# A nanobody against a thioredoxin family protein

The target is a thioredoxin family protein from Actinomycetes: MDVELLVIAECPHTAAALELLRQALAELGVPGQPVRTTIITDDARARERDFPGSPTFLIDGVDPFGQPSQPAALACRLYDTPAGRRPIPDATRLRDALSAARRAHR

The starting nanobody, numbered sequentially along its chain: EVQLVESGGGLVQTGDSLRLSCAASGSTSGITMMAWFRQAPGKQRELVARVKSDDSTKYADFAKVRFTISRDTAKQTVYLQMSSLRPEDTAVYYCAVVANYVIYWGQGTQVTVSS

Structure prediction before any mutation:
Amino acid sequence: MDVELLVIAECPHTAAALELLRQALAELGVPGQPVRTTIITDDARARERDFPGSPTFLIDGVDPFGQPSQPAALACRLYDTPAGRRPIPDATRLRDALSAARRAHR
Amino acid sequence: EVQLVESGGGLVQTGDSLRLSCAASGSTSGITMMAWFRQAPGKQRELVARVKSDDSTKYADFAKVRFTISRDTAKQTVYLQMSSLRPEDTAVYYCAVVANYVIYWGQGTQVTVSS
């Protein structure tokens, strides 16, 4: 399983995003799963990575939270969650996406 | 839950064409993206192309000219038309589908291109 976090420089939500991943991976019994963090520096790289804004979570190269009409952007991102629009995704949805990816590798 | 069935792989010669198909069934109403990935022996899995439910597409650089992704929404099927195949296209090709915040993967179909 490959886990990558895409952020813009000085994203105020990087620490919260990393903590969300750490908690989900610990709950799944793989607290040692490596997480790669990649900084997206310009619009060309944002388009190349299909990056809709910071933070973005890639699991095996796929963004489970991607929406149709969501263009690449060198900007902050909002997620639809049960608690409203938030700067990081719903914890349960992230854990479920990671759990499904683990099952696919087994 | 979504089930994926890939087909269309095989052994072909350099310059040949193949069309891969991936049919999605089950809880398909929440599909937001369908994609093809490939993995050659000893290499990392890489995106070939993806199509979103608004029909927008993106291709890897190696695929932009020679490959076309398309979908049939009535059949919930995504296709990869591959043309001018080369030995370096030899890989297992995987269908991927995002539905309701979950990524589903097919079992893969082997494409082998002989010189």
């Amino acid at each position: 399983m490959d886990v990558e976090l895409l952020v813009i420089a000085e994203c105020p939500h990087t620490a919260a995003a990393l903590e969300l991943l750490r908690q989900a991976l610990a709950e799944l019994g793989v607290p040692g799963q490596p997480v790669r963090t990649t900084i997206i520096t310009d619009d060309a790289r944002a388009r190349e990575r299909d990056f809709p804004g910071s933070p973005t979570f890639l699991i095996d190269g796929v963004d489970p939270f991607g929406q149709p009409s969501q263009p690449a952007a060198l900007a902050c991102r909002l997620y639809d969650t049960p608690a409203g629009r938030r700067p990081i995704p719903d914890a349960t949805r992230l854990r479920d996406a990671l759990s499904a990816a683990r099952r696919a590798h087994r | 839950e979504v089930q994926l069935v890939e087909s269309g792989g095989g052994l072909v010669q350099t310059g040949d064409s193949l069309r891969l198909s991936c049919a999605a069934s089950g809880s398909t109403s929440g599909i937001t993206m369908m994609a093809w990935f490939r993995q050659a022996p000893g290499k990392q899995r890489e995106l070939v192309a993806r199509v979103k439910s608004d029909d927008s597409t993106k291709y890897a650089d190696f695929a932009k000219v020679r490959f076309t992704i398309s979908r049939d929404t009535a059949k919930q099927t995504v296709y990869l038309q591959m043309s001018s195949l080369r030995p370096e296209d030899t890989a297992v090709y995987y269908c991927a589908v995002v539905a309701n915040y979950v990524i589903y993967w097919g079992q893969g179909t082997q494409v082998t291109v002989s010189s």

All structures and effects on binding here are computed rather than measured, and they may be mistaken.

## The binder's CDR3 and CDR1

What happens if Ile103, in the binder's CDR3, becomes leucine? I103L is predicted to impair binding severely. Isoleucine nestles against the target's Ile59, Val62 and Pro64, whereas leucine reaches only Val62. The binder's Trp105 also loses Val62, although its Lys58 gains a salt bridge to target Asp50. Leucine is just as large but branches farther from the backbone, so this hydrophobic patch probably selects for shape. The starting sequence remains the working design, against which the next trial is judged.

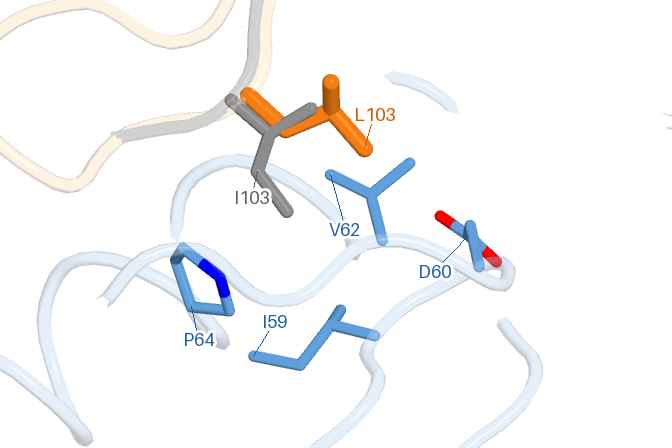
I103L beside target Ile59, Asp60, Val62 and Pro64, with the old side chain in gray, the new one in orange and the target's residues in blue. These views use one predicted model apiece and draw its polar contacts as dashes; the discussion ignores those that don't recur across predictions.

How does histidine fare in place of the binder's Thr32, in CDR1? T32H underperforms badly in silico. Threonine rests against the target's Pro68, but with histidine the model cannot place the binder reliably. There may be too little room for a ring, though no dependable structure confirms this. Thr32 stays.

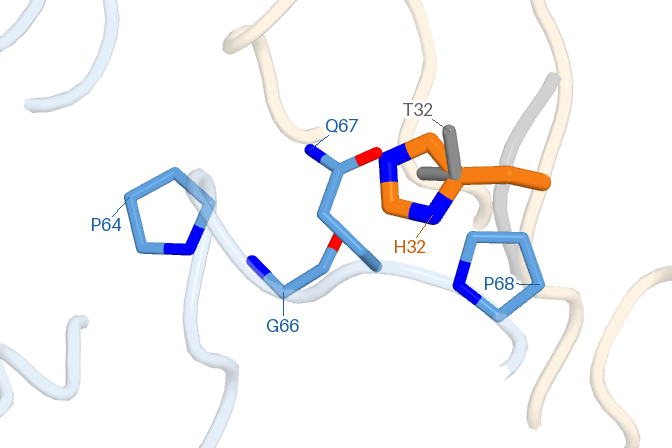
T32H with target Pro64, Gly66, Gln67 and Pro68.

## CDR2, CDR1 and the target's loops

What does glutamine do at the binder's Lys58, in CDR2? With K58Q the nanobody is much less likely to bind, by the model. Lysine donates a hydrogen bond to the backbone of target Glu48 and lies against Asp50. The mutant yields no trustworthy arrangement of the complex, so the cause is unclear, and the mutation is dropped.

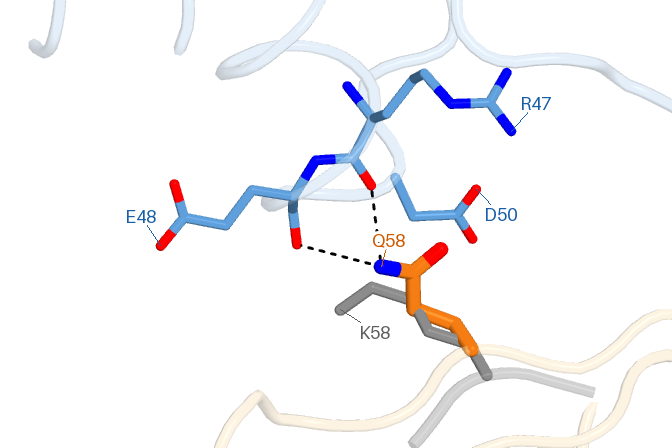
K58Q with target Arg47, Glu48 and Asp50.

And if Lys52, in the same binder loop, becomes tryptophan? K52W is predicted to improve binding. Lysine offers a hydrogen bond to the backbone of target Gln67, while tryptophan spreads across Gly66, Gln67 and Pro68. Glycine leaves the backbone exposed and proline presents a nonpolar ring, a surface that plausibly suits a broad aromatic side chain.

Nearby, the binder's Arg50 draws against target Asp50. Its Lys58 gains a salt bridge to that aspartate and moves its backbone hydrogen bond from target Glu48 to Arg47. K52W enters the working design.

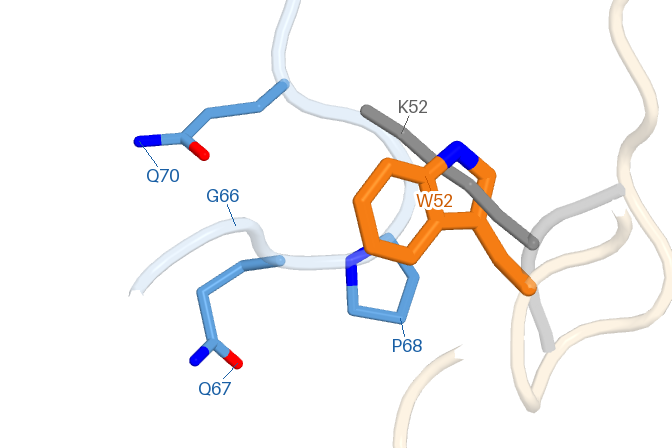
K52W with target Gly66, Gln67, Pro68 and Gln70.

With Trp52 in place, what comes of arginine at the binder's position 32? T32R is expected to hurt a great deal. Threonine now only grazes target Gly66, and arginine finds no lasting partner. The binder settles differently, its Lys58 losing the hydrogen bond to target Arg47 and its close fit against Asp50, and its Trp105 leaving Val62. Both larger replacements fare poorly, which suggests that this position needs to stay small. Threonine is kept.

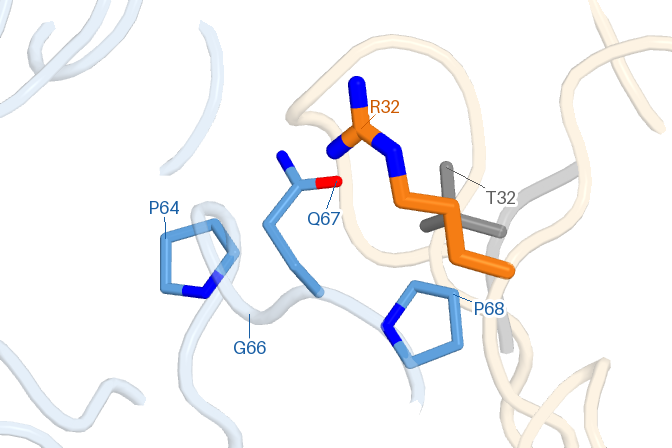
T32R with target Pro64, Gly66, Gln67 and Pro68.

What if the binder's Asp54, in CDR2, becomes valine? D54V underperforms the working design in silico. Aspartate touches target Pro68 and forms a hydrogen bond with Ser69. Valine preserves the proline contact, but its side chain has no polar atom to offer the serine, and the missing bond is the likely cost.

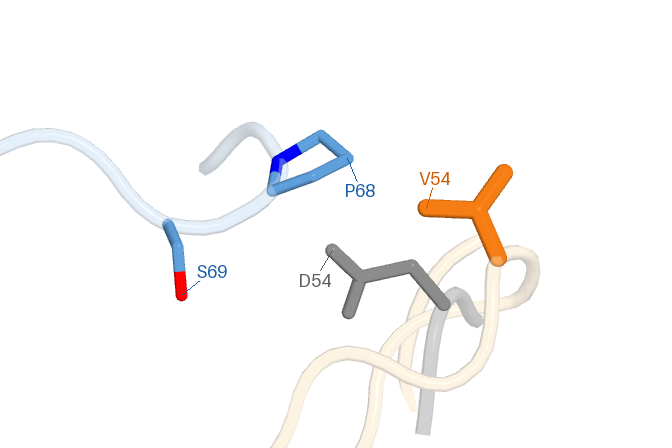
D54V with target Pro68 and Ser69.

How about glutamate at that position? D54E is also predicted to impair binding. It too keeps target Pro68 and loses the bond to Ser69, and the binder's Arg50 fits less closely against target Asp50. The negative charge alone is evidently not enough, perhaps because the extra carbon carries the carboxylate past its partner. Asp54 stays.

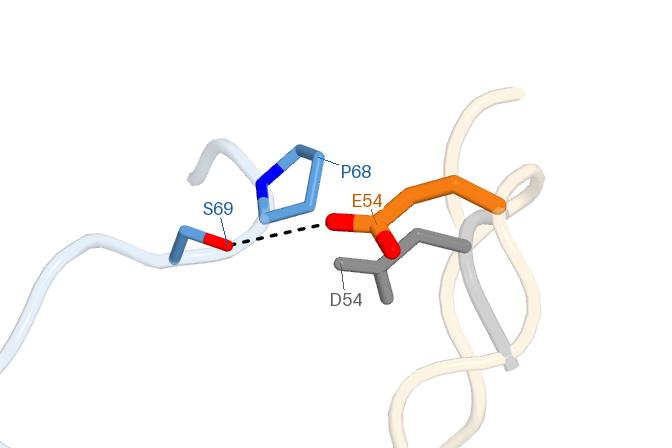
D54E with target Pro68 and Ser69.

Back at the binder's Lys58, what does asparagine do? K58N outperforms the working design in silico. Asparagine stays against target Asp50 but gives up the salt bridge and the hydrogen bond to the Arg47 backbone. The binder's Arg50 also sits less snugly against Asp50, and its Trp105 loses target Asp60.

These losses do not explain the gain. A short amide may be cheaper to hold in place than a flexible lysine, but that is a guess. Glutamine was tried before Trp52 arrived, so the two amides cannot be compared cleanly. K58N joins K52W in the working design.

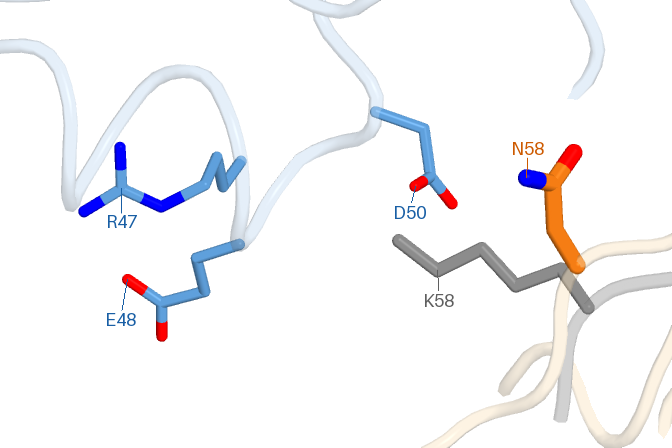
K58N with target Arg47, Glu48 and Asp50.

## Around the target's Phe65 and Ser69

What follows when Tyr101, in the binder's CDR3, becomes histidine? Y101H leaves predicted binding about the same. Both rings lie against the target's Phe65 and Arg93, so tyrosine's hydroxyl and larger ring appear dispensable. With nothing gained, the working design retains tyrosine.

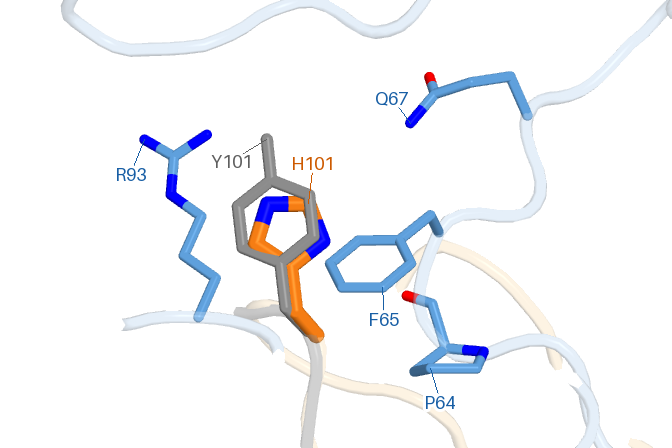
Y101H with target Pro64, Phe65, Gln67 and Arg93.

And leucine in the same place? Y101L is expected to hurt. Leucine still meets target Phe65 and Arg93, and new contacts even appear, between binder Val102 and target Ala100 and between binder Trp105 and target Asp60. The tally of neighbors therefore does not account for the result. A flat aromatic ring may fit against phenylalanine and arginine better than a branched aliphatic group does. Tyr101 stays.

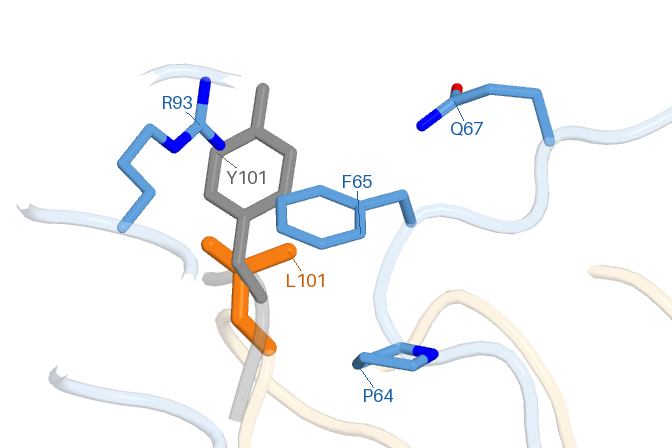
Y101L with target Pro64, Phe65, Gln67 and Arg93.

How does asparagine compare with the binder's Asp54? In silico, D54N performs on a par with the working design. It keeps both the contact with target Pro68 and the hydrogen bond to Ser69. Together with valine and glutamate, this suggests that the position needs a polar group at the right reach, with charge optional. The mutation is not carried forward.

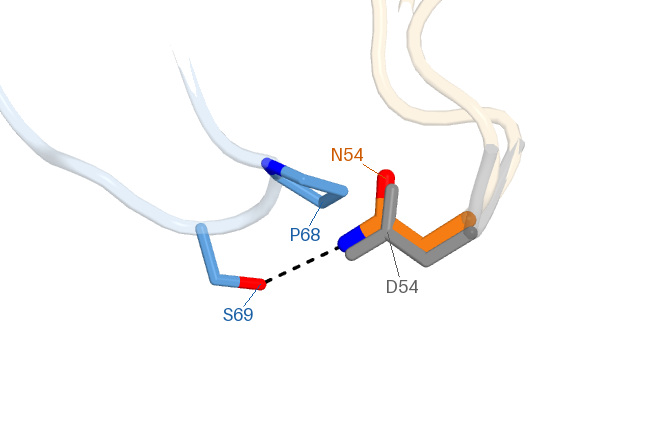
D54N with target Pro68 and Ser69.

What about valine for the binder's Ser56, farther along CDR2? S56V is expected neither to help nor to hurt. Serine only brushes target Ser69, and valine has no consistent contact, while the binder's Asp54 adds a hydrogen bond to the Ser69 backbone. Position 56 seems peripheral, and serine is retained.

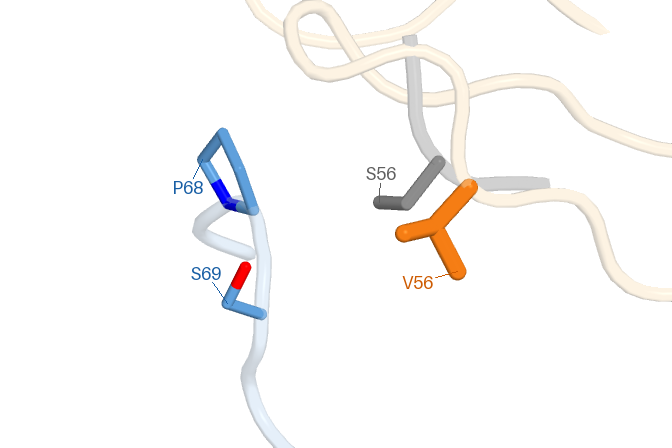
S56V with target Pro68 and Ser69.

## Around the target's Pro64 and Asp50

What happens when the binder's Val98, in CDR3, becomes tryptophan? V98W makes the nanobody far less likely to bind, by the model. Valine sits against target Pro64, and with tryptophan no reliable complex emerges. The ring system that suits position 52 may simply be too bulky here.

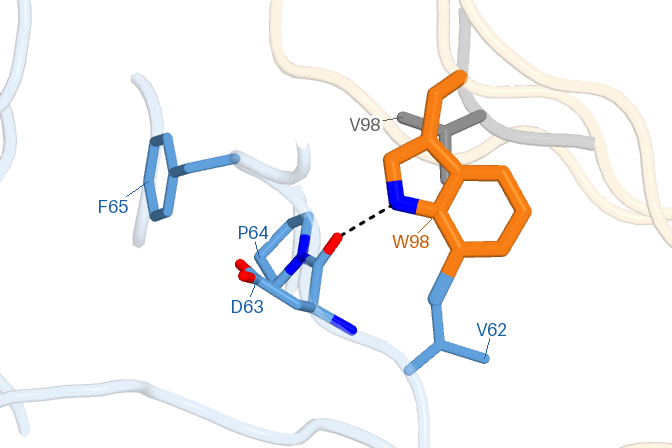
V98W with target Val62, Asp63, Pro64 and Phe65.

And glutamate at position 98? V98E is predicted to impair binding sharply, and again the binder's placement is uncertain. Setting a charge where valine meets the target's nonpolar Pro64 would probably cost the carboxylate its surrounding water with little in return. Both mutations point toward a compact hydrophobic residue, and Val98 stays.

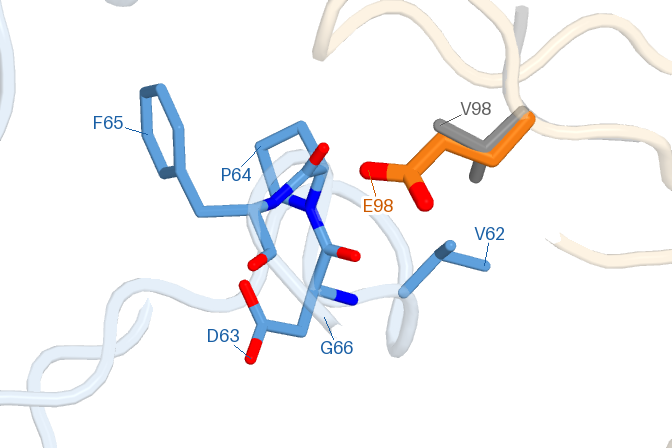
V98E laid onto the earlier design's pose, with target Val62, Asp63, Pro64, Phe65 and Gly66.

What does lysine do in place of the binder's Tyr101? Y101K underperforms by a wide margin in silico. The binder reorients, and lysine leaves target Phe65 and Arg93 to touch Asp50 and form a hydrogen bond with the Gln67 backbone. Binder Asn58 loses Asp50 and Ile103 loses target Ile59, while Trp105 picks up target Asp60. Lysine lacks a ring and would bring a positive charge close to Arg93, which may explain the move. The mutation is discarded.

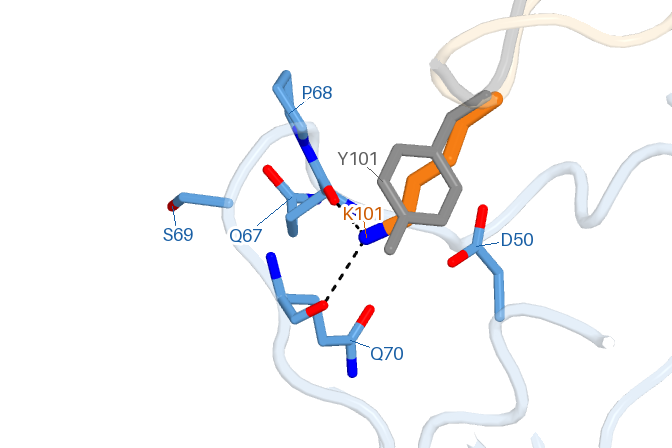
Y101K with the old binder laid onto the new pose, beside target Asp50, Gln67, Pro68, Ser69 and Gln70.

What if Arg50, in the binder's CDR2, becomes lysine? R50K makes little difference to predicted binding. Lysine preserves the salt bridge to the target's Asp50 and also lies close against it. Either positive side chain seems to serve, and the working design keeps arginine.

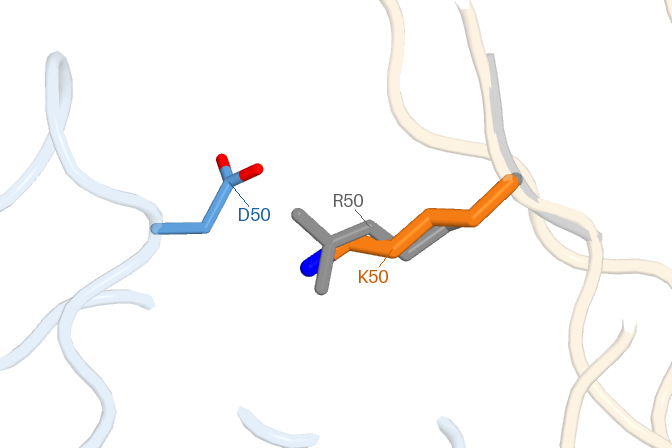
R50K with target Asp50.

## The whole interface

The best design overall carries K52W and K58N. It far outperforms the starting nanobody in silico, and its interface is predicted with confidence.

Its sequence is: EVQLVESGGGLVQTGDSLRLSCAASGSTSGITMMAWFRQAPGKQRELVARVWSDDSTNYADFAKVRFTISRDTAKQTVYLQMSSLRPEDTAVYYCAVVANYVIYWGQGTQVTVSS

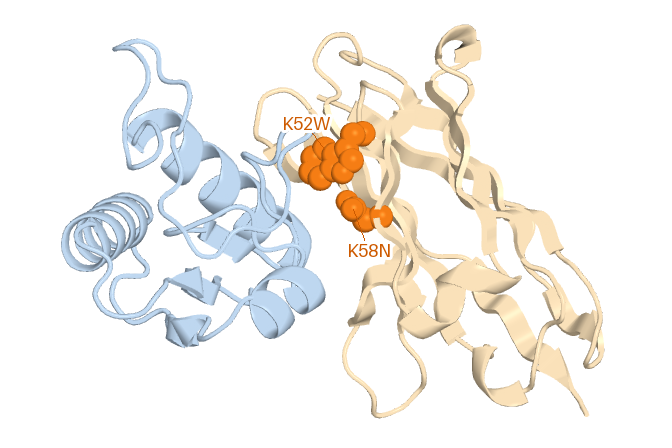
The final complex, with the target in pale blue, the binder in pale orange and the side chains that differ from the start as orange spheres.

What does this target want from a binder? The predictions favor closely fitted hydrophobic side chains over its Ile59, Val62 and Pro64. The binder's Ile103 spans all three, and a compact Val98 meets Pro64. Framework residues Phe37 and Trp105 flank Val62, though neither was varied.

Farther along the target's loop, the predictions favor aromatic rings: tryptophan at binder position 52 over Gly66 to Pro68, and tyrosine or histidine at 101 against Phe65 and Arg93. The polar contacts call for aspartate or asparagine at 54 to reach target Ser69, and for arginine or lysine at 50 with asparagine at 58 beside target Asp50.

By the same predictions, a binder should avoid bulk at 32, bulk or negative charge at 98, leucine or lysine at 101, leucine at 103, and side chains at 54 that give up the bond to Ser69. Glutamine at 58 also warrants caution, although it was tried only in the starting nanobody.